The surface that the binder covers on this target, an RNase III domain-containing protein from Agaricineae, is largely helical, with adjoining loops, and mixes hydrophobic side chains with charged ones. The binder is a nanobody of 113 residues, numbered sequentially along its chain rather than by an antibody scheme. All structures and binding outcomes described here come from computation, not experiment.

Target sequence: MQRSVVALIHSRDFSFALPPLTQRAWPMLCDDLDRERLEFLGDALIGSAISEILFHCRPNEGPGFYTNARMVLVANSTFAHLMQKVGLFELCGTAKKAGDAFETVLAAFHHEFGPQAFQTYLRKSFSPLIESVGSACDRYQCV

Starting nanobody: QVQLQESGGGLVQPGGSLRLSCAASGTMSRSFLQGWYRQAPGKERELVASIIFGVYTYYAESVEGRFTISRDNVKNTLYLQMNSLKPEDTAMYYCRDFFRKSWGQGTQVTVSS

Predicted complex (target, then binder):
């Protein structure tokens, strides 16, 4: 699972972008406590959104598959590879810090634009990765 | 520990310009969220400008259009270009790394005739 996800992220066929933010995000992002609260919230929000996408895109799989796939997809190492893809990993320094940064930005996006925009963004951005975590490069279920 | 070093402050006349720099040392000096604060005598430290990933920027209303924050990722250096300086911009200026929760030592900017 993890090796195929990492390979896809770095392939020329995979594209990724961080979500938009406006000036409204800055009061929370620049407050130490609120930024930590955003990071905490983002961890749960991403896990929940990925779980929902797995449920809908892989209806023939079981909870064991969902648990293993989610563990790979929301790992700090996966977020670090996404940040590397967009050329921003060096600004974070470690996989943990890259994951924390990713969670914080996504939580701010959720806070500013709401849960539907958040789910839509994650579905668009993570669907190719979810397809790649299928067992042994299985056939595309959604085709 | 990461050390932040501000430079580029000084005495300047109203309408003048200064460019502040904030250098960070070591491989652990990189951060994705950084900013500039200022503190005038008898006032609280206030956020002037900040930047996320070298892309998302924020400016306080009092400096918008006059100040520009930027980052050189190769040199690992944060900049604040300050134009059209006013006496009310007189303060000690600090850079900050928000995720490391670290501050620089500050550089004085004085705007007077």
């Amino acid at each position: 699972m993890q090796r195929s996800v990492v390979a896809l992220i770095h392939s020329r066929d995979f594209s990724f972008a961080l979500p938009p933010l406006t000036q409204r995000a800055w009061p929370m992002l620049c407050d130490d406590l609120d930024r930590e609260r955003l990071e905490f919230l983002g961890d749960a929000l991403i896990g929940s959104a990925i779980s929902e996408i797995l449920f809908h895109c892989r209806p023939n799989e079981g909870p064991g598959f969902y648990t293993n796939a989610r563990m790979v997809l929301v790992a700090n190492s996966t977020f670090a590879h996404l940040m590397q893809k967009v050329g921003l990993f060096e600004l974070c320094g470690t996989a943990k810090k890259a994951g924390d940064a990713f969670e914080t930005v996504l939580a701010a996006f959720h806070h500013e634009f709401g849960p539907q925009a958040f789910q839509t963004y994650l579905r668009k951005s993570f669907s190719p990765l979810i397809e790649s975590v299928g067992s042994a490069c299985d056939r595309y279920q959604c085709v | 520990q990461v050390q932040l070093q501000e430079s580029g402050g000084g005495l300047v006349q109203p309408g003048g310009s200064l460019r502040l720099s904030c250098a960070a040392s070591g491989t652990m000096s990189r951060s994705f969220l950084q900013g500039w604060y200022r503190q005038a005598p008898g006032k609280e430290r206030e956020l002037v400008a900040s930047i996320i990933f070298g892309v998302y920027t924020y400016y306080a209303e009092s400096v918008e259009g006059r100040f520009t924050i930027s980052r050189d990722n190769v040199k690992n250096t944060l900049y604040l270009q300050m134009n059209s300086l006013k006496p009310e911009d007189t303060a000690m200026y600090y850079c900050r790394d928000f995720f490391r929760k670290s501050w620089g030592q500050g550089t004085q900017v004085t705007v007077s005739s």

In the starting model, CDR1 forms backbone hydrogen bonds with target L91, and CDR2 lies against target W26 and nearby hydrophobic residues. From CDR3, R96 and K101 form salt bridges with target D32 and E36, respectively. Each candidate is built on the current lead, initially this design, and compared with it.

The first candidate, G54N/F99Y, is expected to be a stronger binder and becomes the current lead. Binder position 54 only grazes target L91 with either residue. In CDR3, however, F99 merely brushes target R35, whereas Y99 rests against target K97, and binder L33 now meets target R35. An aromatic ring suits the aliphatic stem of a lysine, so the tyrosine is a plausible contributor, although the replacements are not separated.

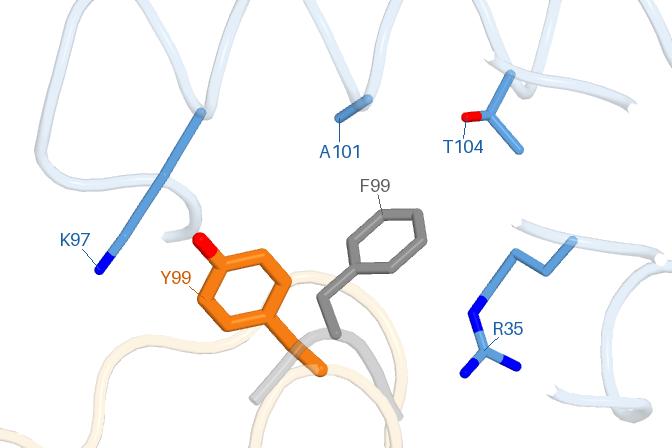
F99Y is shown near target R35, K97, A101 and T104, with the old side chain gray, the new one orange and target residues blue. Throughout, dashed lines are the polar contacts of just the one model drawn; the text goes by what most predictions agree on, which may be fewer bonds.

With S31G/I52G, the modelled interface deteriorates. Binder position 31 loses its backbone hydrogen bond to target L91, and G52 scarcely reaches target W26, where isoleucine contacted both W26 and L29. Binder F53 also loses target L18 and L91. Despite new contacts from binder F32 and L33, the glycines probably leave the loops less well supported.

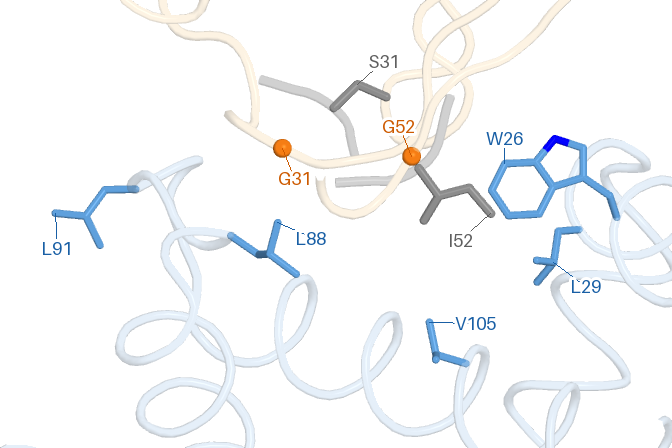
I52G and S31G are shown with target W26, L29, L88 and L91.

S50T/R100K leaves predicted binding essentially unchanged and is not kept. In CDR2, T50 preserves the serine's hydrogen bond to target W26 and adds packing with W26 and C30. In CDR3, K100, like the arginine before it, places a positive charge near target K97. Both replacements conserve the local chemistry.

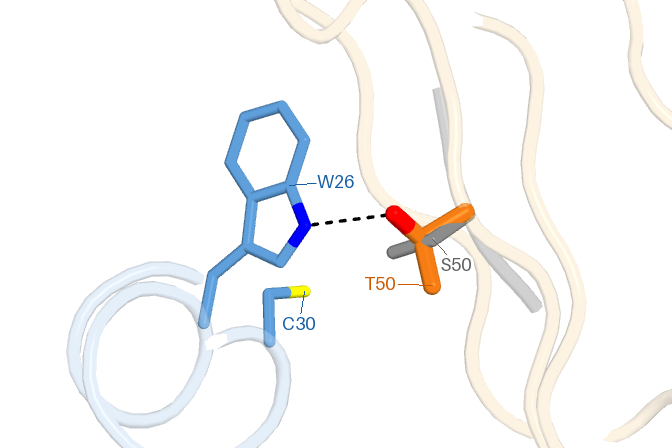
S50T is shown beside target W26 and C30.

T57Y/Y58I gives a poorer predicted binder. In CDR2, T57 lightly touches target Q23 and W26, while Y57 makes no lasting contact. I58 retains the tyrosine's partners, also Q23 and W26, but may cover them less well than a flat ring. The framework loses contacts too, from L47 to target C30 and from N73 to target L91.

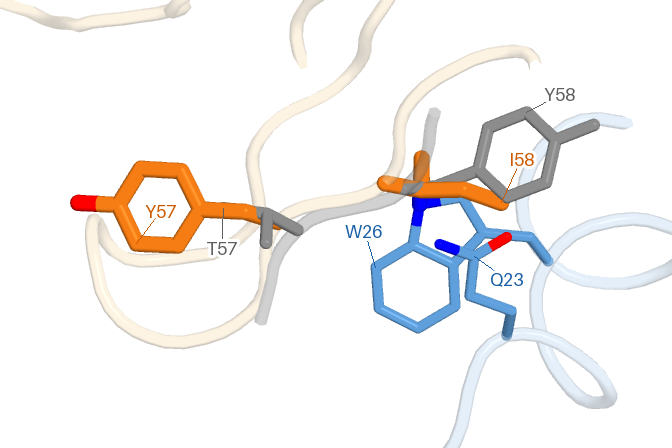
Y58I and T57Y are shown with target Q23 and W26.

S31G/Y58R/R96K is predicted to impair binding. Here G31 keeps the backbone bond to target L91, and R58 still lies against target Q23 and W26. K96, though, does not reproduce the salt bridge to target D32, and binder S50 exchanges its hydrogen bond to target W26 for packing. Arginine's reach and forked tip may matter at position 96 beyond its charge.

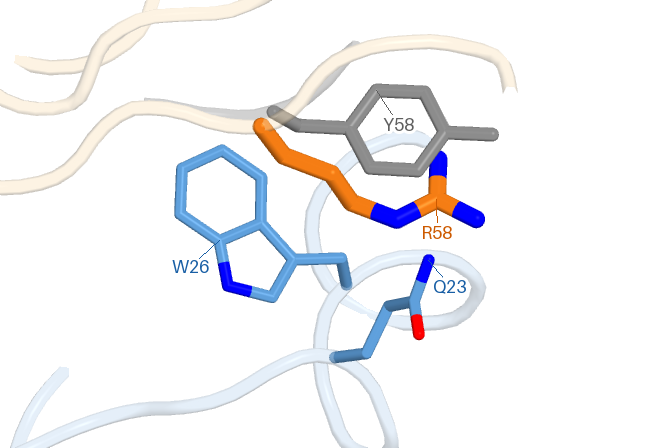
Y58R is shown against target Q23 and W26.

The CDR1 replacements M28G/R30S/F32Y are predicted to stabilize the complex and are carried forward. M28 has no persistent partner, whereas the backbone of G28 hydrogen-bonds to target K97. R30 only skims target residues E90 to G93, but S30 bonds to the E90 backbone and contacts L91. Y32 keeps the phenylalanine's backbone bond to target L91 and its packing on target A101. The smaller residues may let the loop settle closer.

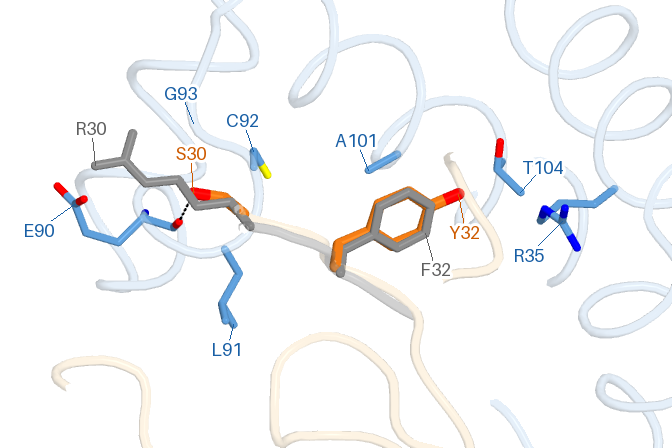
R30S and F32Y are shown with target E90, L91, C92, G93 and A101.

L33F/Y58L/R96D is expected to be a much weaker binder, and no reliable bound arrangement emerges. In the current lead, L33 contacts target W26 and R35, Y58 contacts target Q23 and W26, and R96 pairs with target D32. An aspartate facing D32 would turn attraction into repulsion, but without a dependable structure this remains conjecture.

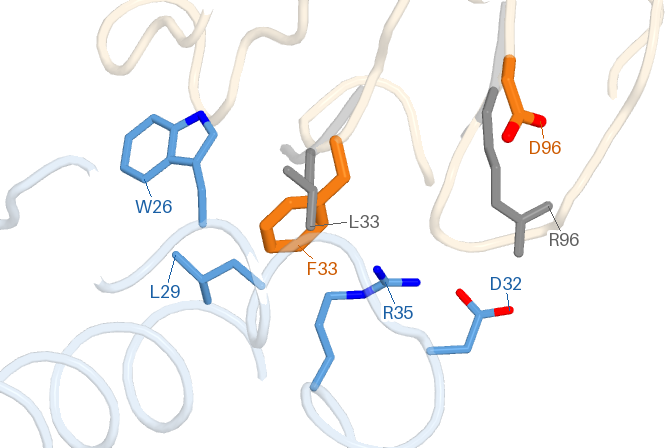
L33F and R96D are shown with target W26, L29, D32 and R35.

S50Y/I52S is predicted to destabilize the complex severely, again leaving the binding geometry uncertain. Both original CDR2 residues sit against target W26. Tyrosine may crowd that ring, while serine would withdraw hydrophobic support from it.

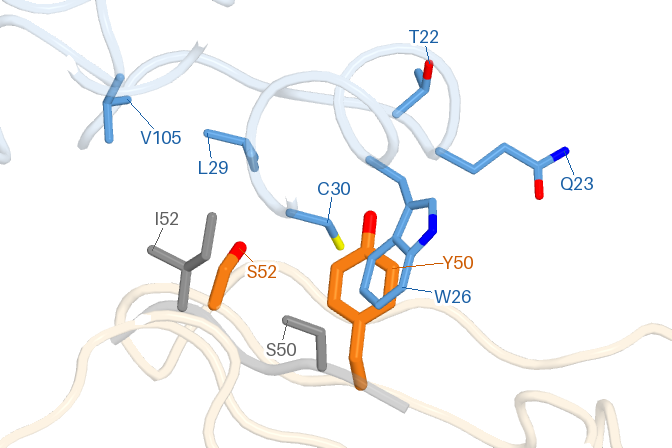
S50Y and I52S are shown around target W26, L29 and C30.

G28S/S30R yields a poorer predicted binder. S28 lacks the glycine's backbone bond to target K97, and R30 gives up the serine's bond to target E90, only brushing E90 and L91. This partial reversal supports the inference that positions 28 and 30 contributed to the earlier CDR1 gain.

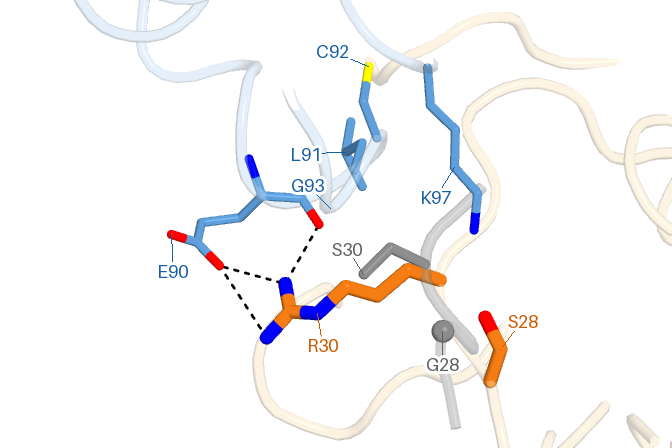
S30R and G28S are shown with target E90, L91, G93 and K97.

With V55I/R100N, the modelled interface improves greatly, and this candidate becomes the current lead. In CDR2, V55 contacts target L88, whereas I55 lies against target L18. In CDR3, neutral N100 hardly touches target K97 but removes the like charge beside it. Binder S30 loses its packing on target L91. Relief of repulsion would fit the unchanged outcome when lysine kept that charge, although the individual contributions are unresolved.

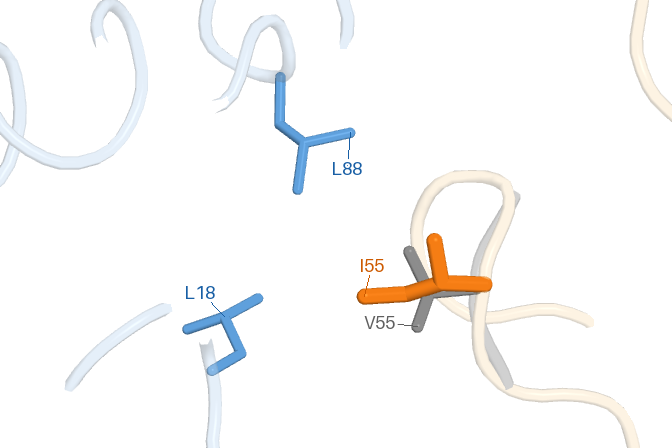
V55I is shown with target L18 and L88.

L33I/S50F/F98S is predicted to impair binding. Binder position 33 shifts from target W26 to R35, and F50 touches target C30 as well as W26. In CDR3, S98 retains the backbone bond to target R35 but lacks the phenylalanine's packing against C30 and R35. Losing that ring may outweigh the added contacts.

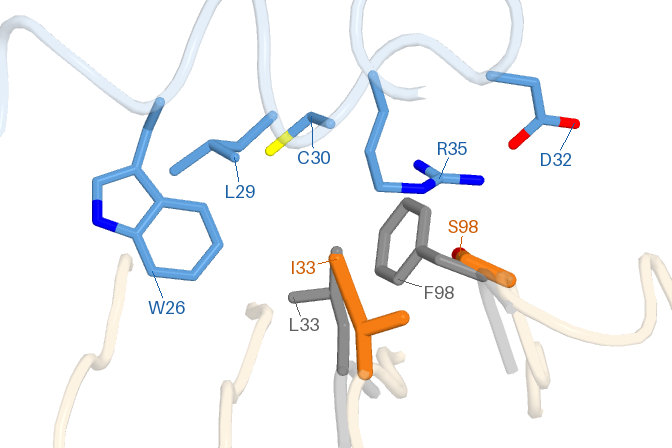
F98S and L33I are shown with target W26, C30 and R35.

F53L/T57I makes no clear difference to predicted binding, so the current lead stands. In CDR2, L53 keeps target L88 and L91 and gains M83, while relinquishing L18, C92 and A101. I57 preserves the backbone bond to target Q23, which needs no particular side chain. The hydrophobic patch appears to accept leucine as well as phenylalanine.

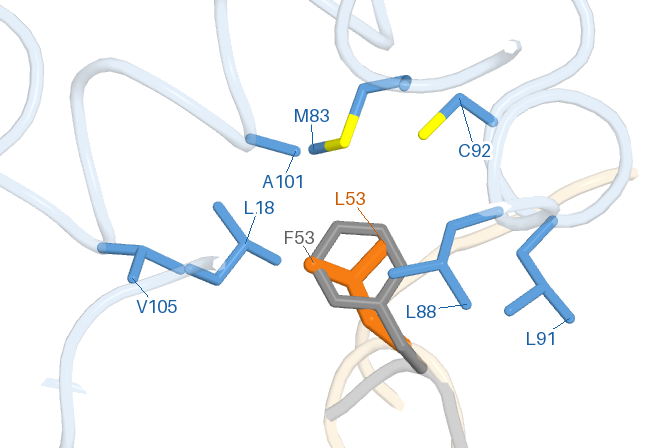
F53L is shown among target L18, M83, L88, L91, C92 and A101.

S30N/Y58L is expected to be a weaker binder. N30 keeps the serine's hydrogen bonds to target E90 and K97 and adds contact with G93. L58 still meets target W26 and also touches Q23, but binder T57 loses its backbone bond to Q23 and binder Y56 loses target V105. Disturbance of CDR2 seems the likelier cause.

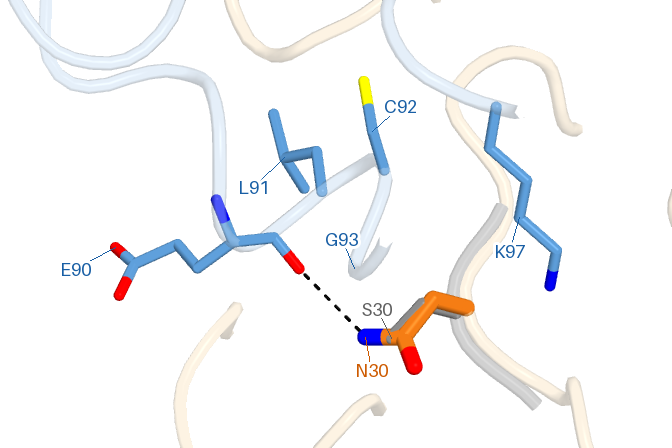
S30N is shown with target E90, G93 and K97.

Under Y56K/F98L, the modelled interface deteriorates sharply. In CDR2, Y56 nestles among target L18, P20, L21, W26 and V105 and hydrogen-bonds to the P19 backbone; K56 only grazes L21 and W26. L98 keeps target C30 and the backbone bond to R35 but no longer packs against that arginine. Exchanging a well-enclosed ring for a flexible, charged chain is probably the larger cost.

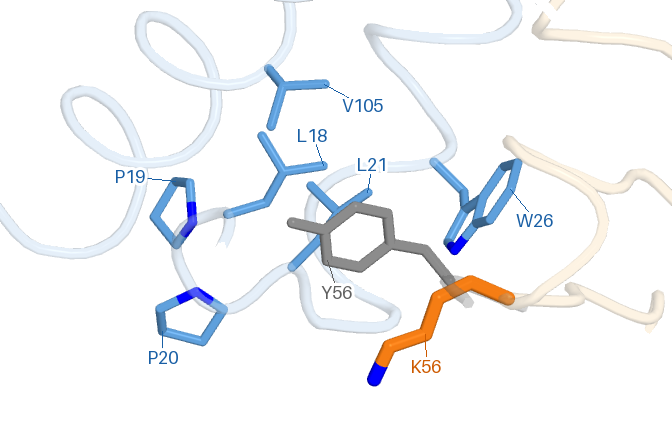
Y56K is shown with target L18, P19, P20, L21, W26 and V105.

S50F/Y99D is predicted to destabilize the complex. F50 extends the serine's contact with target W26 to L29 and C30. Y99 lies against target K97 and D100 and hydrogen-bonds to the latter, whereas D99 scarcely touches K97 or L91. Binder G28 and S30 also lose their backbone bonds to target K97. Aspartate lacks the ring's surface and may be repelled by target D100.

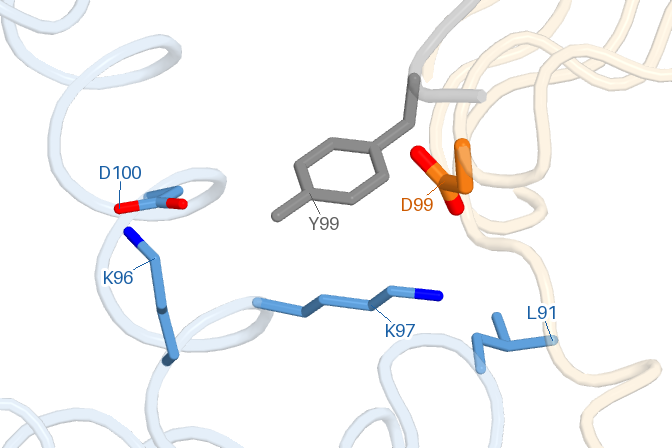
Y99D is shown with target L91, K97 and D100.

S30N/Y32W/F53L is about as good a predicted binder as the current lead and is not adopted. N30 again preserves the bonds to target E90 and K97, and L53 again contacts target M83, L88 and L91. W32 loses the backbone bond to target L91 but spreads from A101 onto C92 and T104, which may compensate. The tolerance of N30 here points to Y58L as the liability in their earlier pairing.

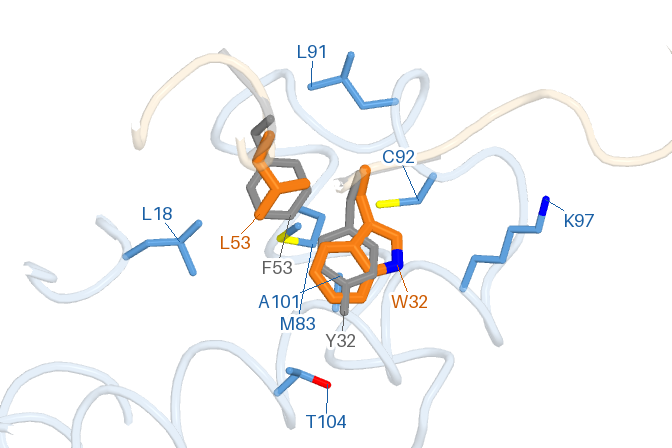
F53L and Y32W are shown with target M83, L91, C92, A101 and T104.

S50I/I55Y is predicted to impair binding substantially. The new residues keep their predecessors' partners, target W26 for I50 and target L18 for Y55. However, binder L33 and I52 both lose target W26, and binder S30 loses its bond to target K97, while new contacts form elsewhere. The added bulk may displace the loops, though the contacts do not fully explain so large an effect.

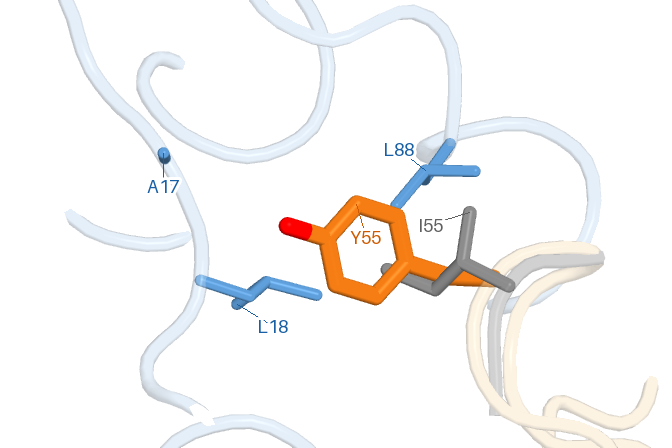
I55Y is shown with target A17, L18 and L88.

The best design overall carries M28G/R30S/F32Y/G54N/V55I/F99Y/R100N. It is expected to be a much stronger binder than the starting nanobody, and its interface is modelled with confidence.

Final sequence: QVQLQESGGGLVQPGGSLRLSCAASGTGSSSYLQGWYRQAPGKERELVASIIFNIYTYYAESVEGRFTISRDNVKNTLYLQMNSLKPEDTAMYYCRDFYNKSWGQGTQVTVSS

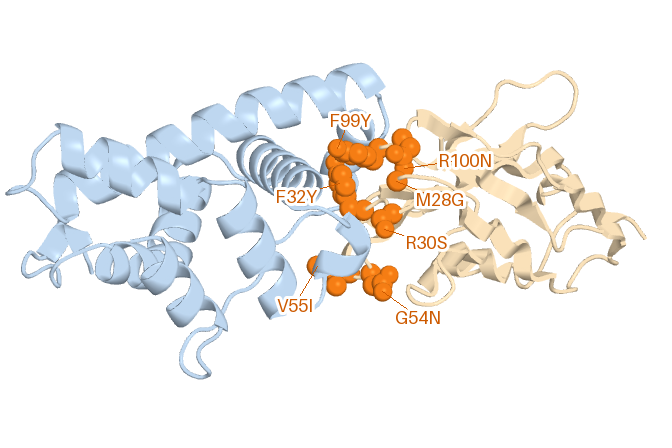
The whole final complex is shown with the target pale blue, the binder pale orange and side chains that differ from the start as orange spheres.

The predictions favor a binder that surrounds target W26 and its hydrophobic neighbours with tyrosines at positions 56 and 58, isoleucines at 52 and 55, phenylalanine or leucine at 53, and a small serine or threonine at 50. In CDR1, they favor glycine at 28, serine or asparagine at 30 and an aromatic residue at 32, with the loop hydrogen-bonded to target E90, L91 and K97. In CDR3, they favor arginine at 96 facing target D32, phenylalanine at 98, tyrosine at 99 and a neutral residue at 100, while the unvaried K101 pairs with target E36. Since replacements were always made in groups, these preferences are inferences. The same evidence argues against larger hydrophobic residues at binder position 50, a shortened side chain at 52, loss of the rings at 56, 58, 98 or 99, and charges placed beside like charges on the target.